# A minibinder against a Bifidobacterium GIY-YIG nuclease family protein

The starting design is a 65-residue minibinder that lays two strands, a central loop and a C-terminal tail against a GIY-YIG nuclease family protein from Bifidobacterium. All structures and binding effects described here are computed predictions, not measurements.

Target sequence: MIWENDKASWKNTLSRQQGVYIITNTDNGKLYVGSATGRNGIYQRWQDYIRDGHGNDTGLIAIVKQHGLEYVQTHFRYTLLEHYDFTVPKDVVLARESYWKEALDTRKHGYNGN

Starting design: MSEEEEKIARAKRVLEAMEKGEAKPLSISGNNAMIVEFNGEDYLLWKNKDGKFSRATRLIRASNF

Backbone model:
Amino acid sequence: MIWENDKASWKNTLSRQQGVYIITNTDNGKLYVGSATGRNGIYQRWQDYIRDGHGNDTGLIAIVKQHGLEYVQTHFRYTLLEHYDFTVPKDVVLARESYWKEALDTRKHGYNGN
Amino acid sequence: MSEEEEKIARAKRVLEAMEKGEAKPLSISGNNAMIVEFNGEDYLLWKNKDGKFSRATRLIRASNF
Repeated sequence: MIWENDKASWKNTLSRQQGVYIITNTDNGKLYVGSATGRNGIYQRWQDYIRDGHGNDTGLIAIVKQHGLEYVQTHFRYTLLEHYDFTVPKDVVLARESYWKEALDTRKHGYNGN
Repeated sequence: MSEEEEKIARAKRVLEAMEKGEAKPLSISGNNAMIVEFNGEDYLLWKNKDGKFSRATRLIRASNF
């Protein structure tokens, strides 16, 4: 199946997979790197962000408090870095998240705190 | 053309576009990588040891589903 060509197929796949992703604030170029390792997959994690703007992530909560939900809904873009089926250990996925935080400098130039 | 050959060709086009100023920066450039937009697609660009972008990977955007 070609991922880019089937919107419903992407939703189904991302609902069943773990992964590492980027949230881009297109207003200022700042990035947040996150991961989804829960049973509901990447798609549900992204729906959480879309609904409340922050997914309970401390660095994003601060942005929603400062600018409001509509700002986040307007400017945040969600892109996939890596995806894995659930046979891959969670620790592997978390290590990839840490790798991308370093590669993209999201602690220095983004929203990944501490 | 194979999928691998198409992937290499797309990477080459976005890297050339970046050099010409035709790709739109979406992120601040990190030490190793940054995100750009080109032809409606998002790309992760990687730096070599000289700081020049030398690899590009197409990213899957949420708006694609």

The binder's central loop makes backbone hydrogen bonds with target G29 and A103. On its strands, I35 rests against target I22 and L31, L44 and W46 cover target W100, and E37 and D42 form salt bridges with target R77. The tail pairs its backbone with target Y78 and L80, then reaches an aromatic patch formed by target W10, Y43 and W46. Note that both chains have a W46.

Each variant is made from the best design so far, called the template, and compared with it.

## The C-terminal tail

F65Y adds a hydroxyl to the binder's last residue, whose ring lies against target W10, L14, Y43 and W46. Relative to the template, the edit is likely neutral for binding, and it is not kept. The tyrosine has no stable contact with the target, which suggests that the phenylalanine contributes less than its placement implies.

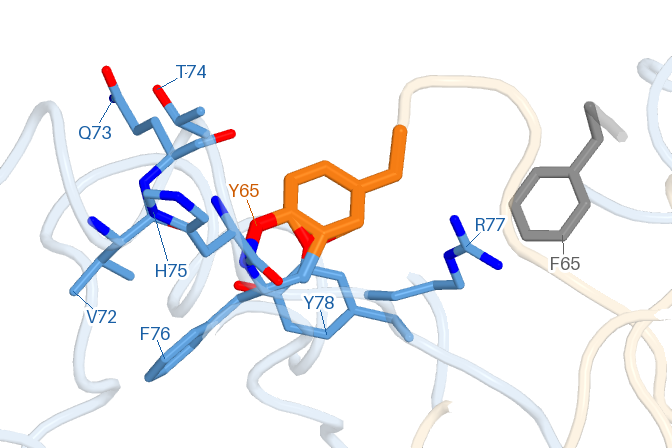
F65Y near target F76, R77 and Y78, with the old binder laid onto the new pose, the old side chain gray, the new one orange and target residues blue. Here and below, any dashes link polar atoms that lie close in one sampled model; the text follows the consensus of the predictions, so the two can differ.

S63Q lengthens a polar tail residue that only grazes target K7. Grafting it onto the template is predicted to leave the grip on the target about the same, so S63 stays. The glutamine finds no lasting partner, probably because this position faces mostly solvent.

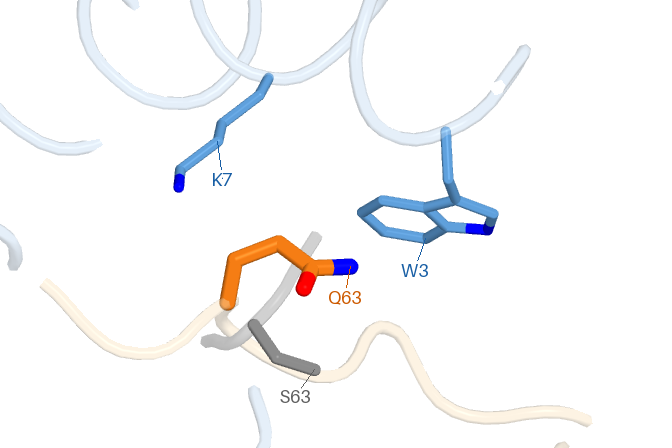
S63Q with target W3 and K7.

A62L enlarges a binder residue that touches target W46 and Y78 and shares a backbone hydrogen bond with the latter. When it is applied, binding is expected to strengthen, and this variant becomes the template. The leucine keeps those contacts and also reaches target Y43 and I50, while hydrogen bonds rearrange around binder N31. It probably fills hydrophobic space that a methyl group leaves empty.

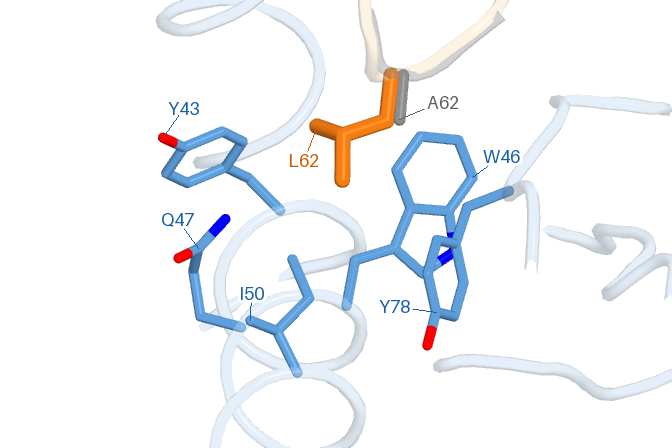
A62L with target Y43, W46, I50 and Y78.

## The central loop and the tail's backbone pairing

N32K puts a positive charge in the binder's loop, where the asparagine rests on target A103 and bonds with it backbone to backbone. The edit is predicted to benefit binding and is carried forward. The lysine makes the same contacts, so they do not explain the gain. Elsewhere, binder R58 forms a salt bridge with target E4, though its link to the edit is uncertain.

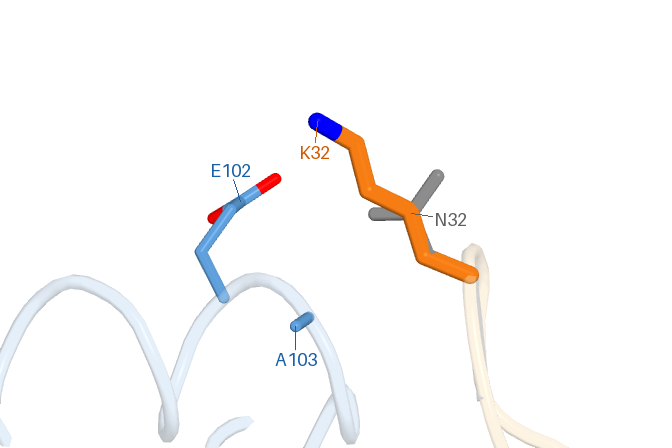
N32K with target E102 and A103.

L62D places an acid where the binder's leucine now lies against target Y43 and W46. Grafting it onto the template loosens the modelled grip, and L62 stays. The aspartate touches target W46 and Y78 and keeps the backbone bond, but loses target Y43. The likely cost is stripping water from a carboxylate among aromatic rings, with no positive partner to compensate.

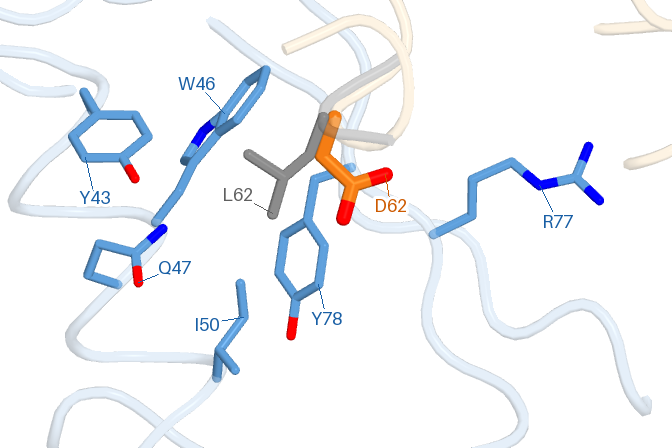
L62D with target Y43, W46, I50 and Y78.

I60M changes a tail residue that leans on target W10 and pairs its backbone with target L80. With this edit, predicted binding persists essentially unchanged, and the template keeps I60. The methionine preserves both interactions and adds packing against target L80, while binder R58 loses its salt bridge. Either hydrophobic side chain seems to serve here.

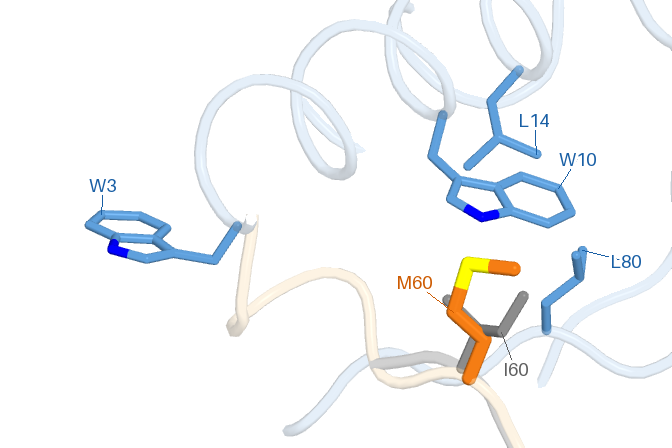
I60M with target W3, W10, L14 and L80.

I28V trims a loop residue that contacts target G29 and H109 and makes a backbone hydrogen bond with that glycine. The edit is computed to be neutral for binding and is set aside. The valine retains the bond and still reaches target H109, so the extra carbon of isoleucine appears to matter little.

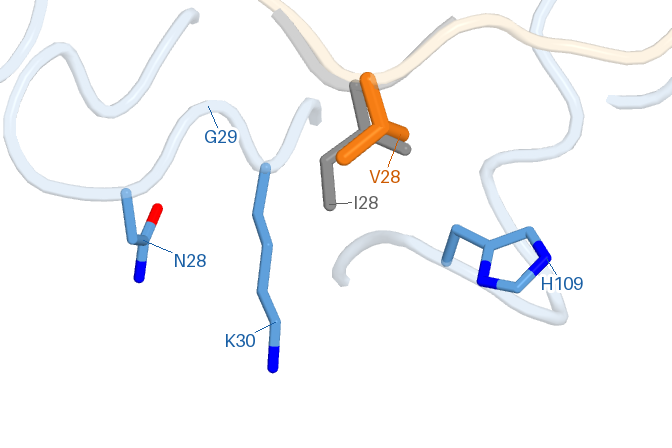
I28V with target G29, K30 and H109.

N31K replaces a binder asparagine that, in this template, simply rests against target D105. Grafting it on improves the predicted grip, giving a new template. The lysine forms salt bridges with target E102 and D105, and its backbone hydrogen-bonds to target A103 and D105. A long, positive side chain plausibly suits this acidic end of the helix. The gain comes even though binder R58 loses its bridge to target E4.

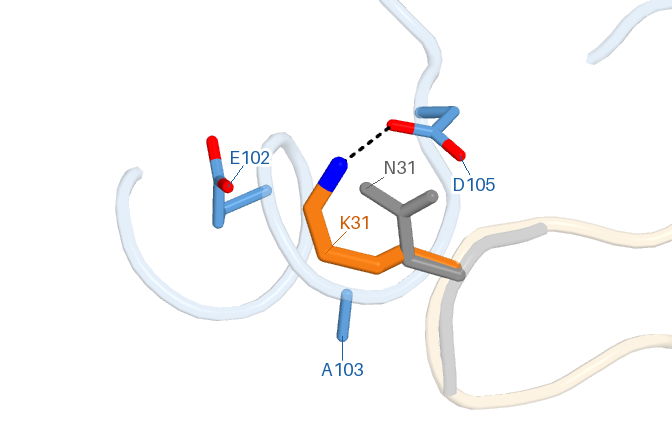
N31K with target E102, A103 and D105.

L26I moves the branch point of a binder side chain that skims target T24, N25, T26, G29 and R77. When it is applied, binding is expected to hold about steady, so L26 remains. The isoleucine settles against target T24 and binder I28 gains target K30, but binder W46 loses target Y99. These small shifts may offset one another.

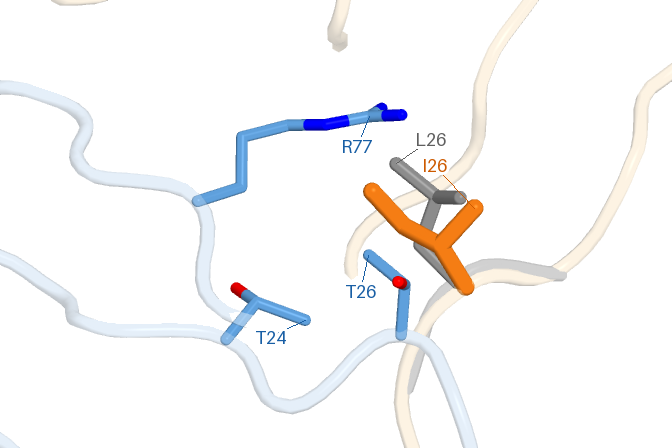
L26I with target T24, T26 and R77.

## The tail beside the target's strand and helices

F65Y is now made on a template carrying L62, K31 and K32, in which binder F65 lies against target I50 and Y78. The prediction is again neutral for binding, and the template stands. The tyrosine only brushes target K7. Giving up the ring's contacts at no apparent cost suggests that it is a weak anchor in this placement too.

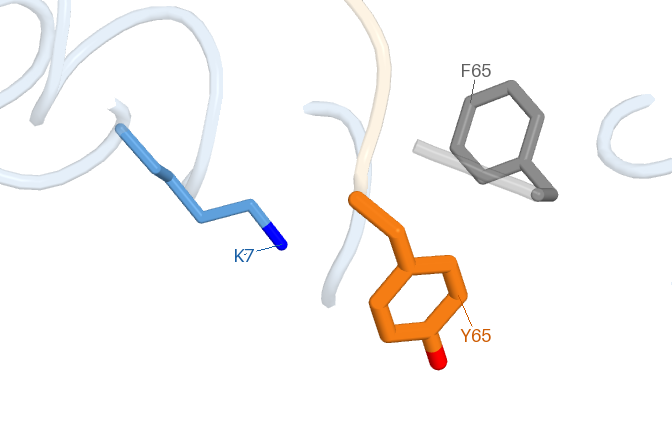
F65Y near target K7, with the old binder laid onto the new pose.

R61Y replaces a binder arginine that lies along target R77 and T79, close to the positive charge of the former. Grafting it onto the template is predicted to loosen the grip greatly, and R61 stays. The tyrosine touches the same residues, but salt bridges disappear between binder E37 and target R77 and between binder K31 and target D105. The arginine may help organize the charged groups around target R77, or the ring may disturb them. Removing an apparent repulsion can cost more than it saves.

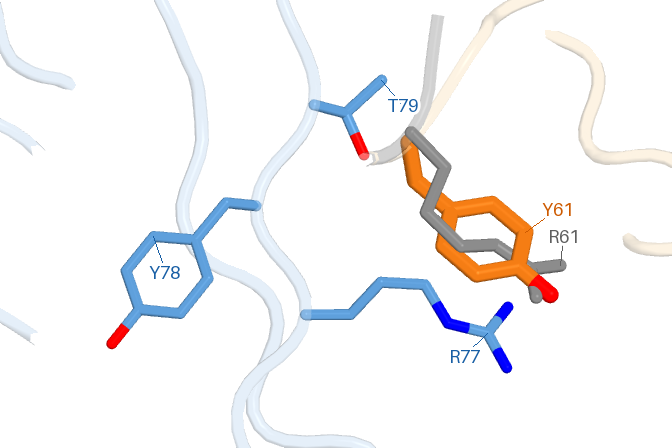
R61Y with target R77, Y78 and T79.

F65I exchanges the binder's terminal ring, still against target I50 and Y78, for a branched aliphatic side chain. With this edit, the modelled hold on the target strengthens, and the variant becomes the template. The isoleucine sits against target W10 and Y43, while binder W46 loses target Y99. With binder L62 nearby, a compact hydrophobic group may fit the remaining patch better than either aromatic residue does.

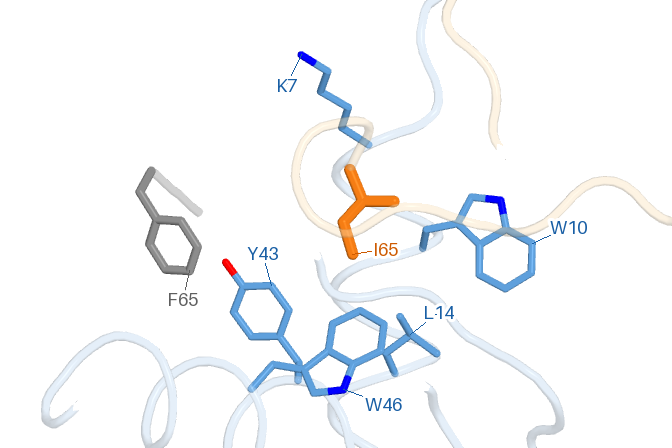
F65I with target W10, L14, Y43 and W46, the old binder laid onto the new pose.

## The binder's strands

W46E puts an acid on the binder's second strand, in place of a tryptophan that leans on target W100. Relative to the template, it is predicted to be beneficial for binding, and it is kept. The glutamate still contacts target W100. Farther off, binder L26 settles against target T24 and T26, and binder K31 gains a hydrogen bond to the backbone of target E102. The glutamate forms no salt bridge with the target, so the benefit may come from shedding bulk and letting the loop sit closer.

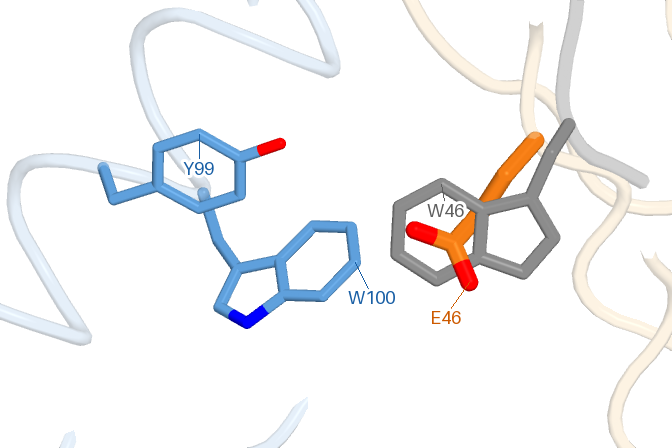
Binder W46E with target Y99 and W100.

M34F introduces a ring on the binder's first strand, where the methionine makes only glancing contact with target L104. Grafting it onto the template weakens the computed grip, so M34 is retained. The phenylalanine engages target L104 no better, and binder L26 comes away from target T24, T26 and R77. The rigid ring may displace the neighboring loop while adding nothing of its own.

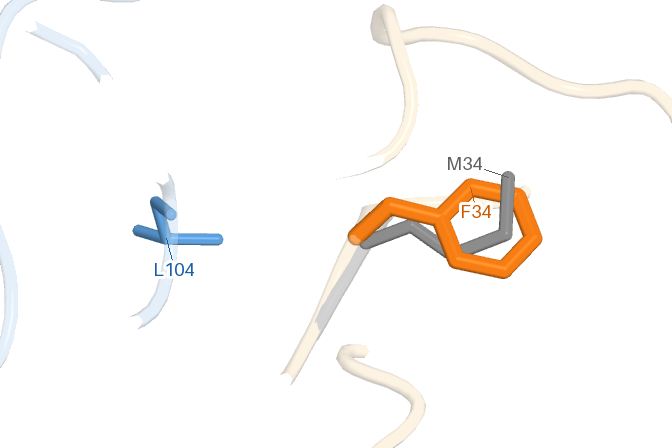
M34F with target L104.

## Around target W10 and D105

I60K brings a charge to the tail position that rests on target W10 and pairs with the backbone of target L80. When it is applied, binding is expected to weaken, and I60 stays. The lysine keeps both interactions and binder I65 gains target L14 and W46, but binder L26 loses its contacts. Since isoleucine and methionine fare alike, the likely drawback is placing a charge beside a hydrophobic surface.

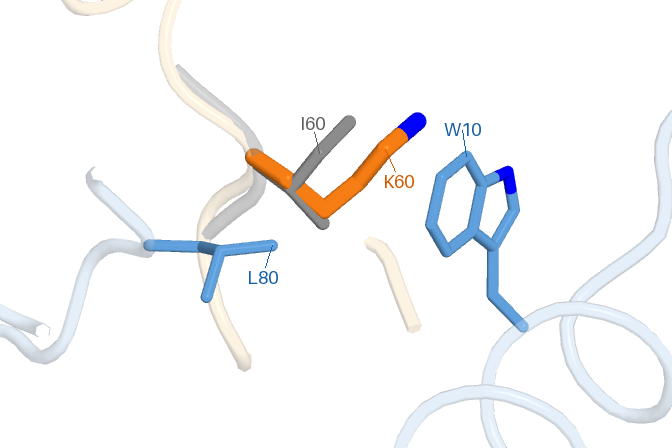
I60K with target W10 and L80.

K31E reverses the charge of the binder residue that bridges to target E102 and D105 and lies against target A103. The edit is predicted to be detrimental to binding and is not adopted. Backbone hydrogen bonds to target A103 and D105 survive, but the salt bridges vanish, the glutamate sits near the like charge of target D105, and binder L26 loses its contacts. Lysine outranks both asparagine and glutamate here, which points to charge complementarity.

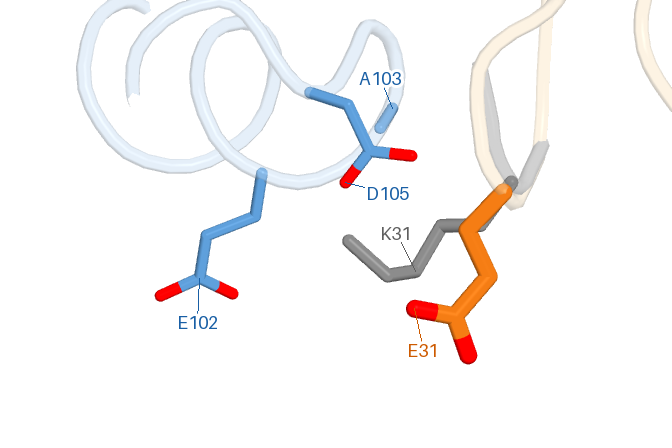
K31E with target E102, A103 and D105.

## The whole interface

The best design combines A62L+N32K+N31K+F65I+W46E. It is predicted to bind far better than the starting design, and its interface is modelled with confidence.

Final design: MSEEEEKIARAKRVLEAMEKGEAKPLSISGKKAMIVEFNGEDYLLEKNKDGKFSRATRLIRLSNI

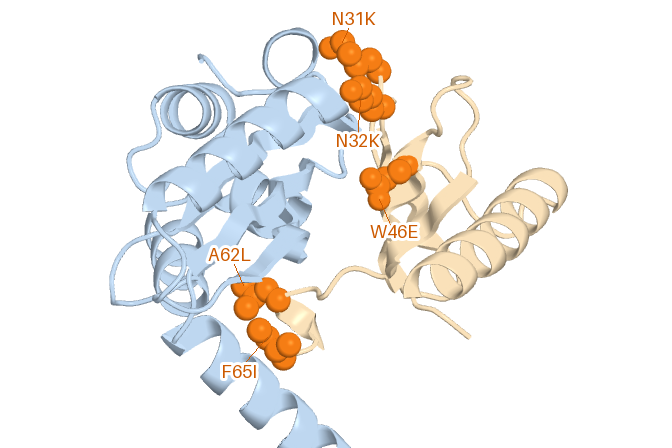
The final complex, with the target pale blue, the binder pale orange and side chains that differ from the start as orange spheres.

The predictions favor a binder that pairs its backbone with target G29, A103, Y78 and L80 and matches its side chains to the surfaces nearby. The target's aromatic patch prefers aliphatic partners in the tail: leucine at binder position 62, isoleucine at 65, and isoleucine or methionine at 60. Target E102 and D105 favor lysine at binder position 31. Lysine at 32 and glutamate at 46 are also preferred in the binder, for less certain reasons.

Around target R77, the favored arrangement keeps binder R61 together with E37 and D42. Binder I35 and L44 supply hydrophobic contact, though neither they nor those two acids are varied here. The conservative edits at binder positions 26, 28 and 63 make little difference. The predictions argue against aspartate at binder position 62, lysine at 60, glutamate at 31, phenylalanine at 34 and, most strongly, tyrosine at 61.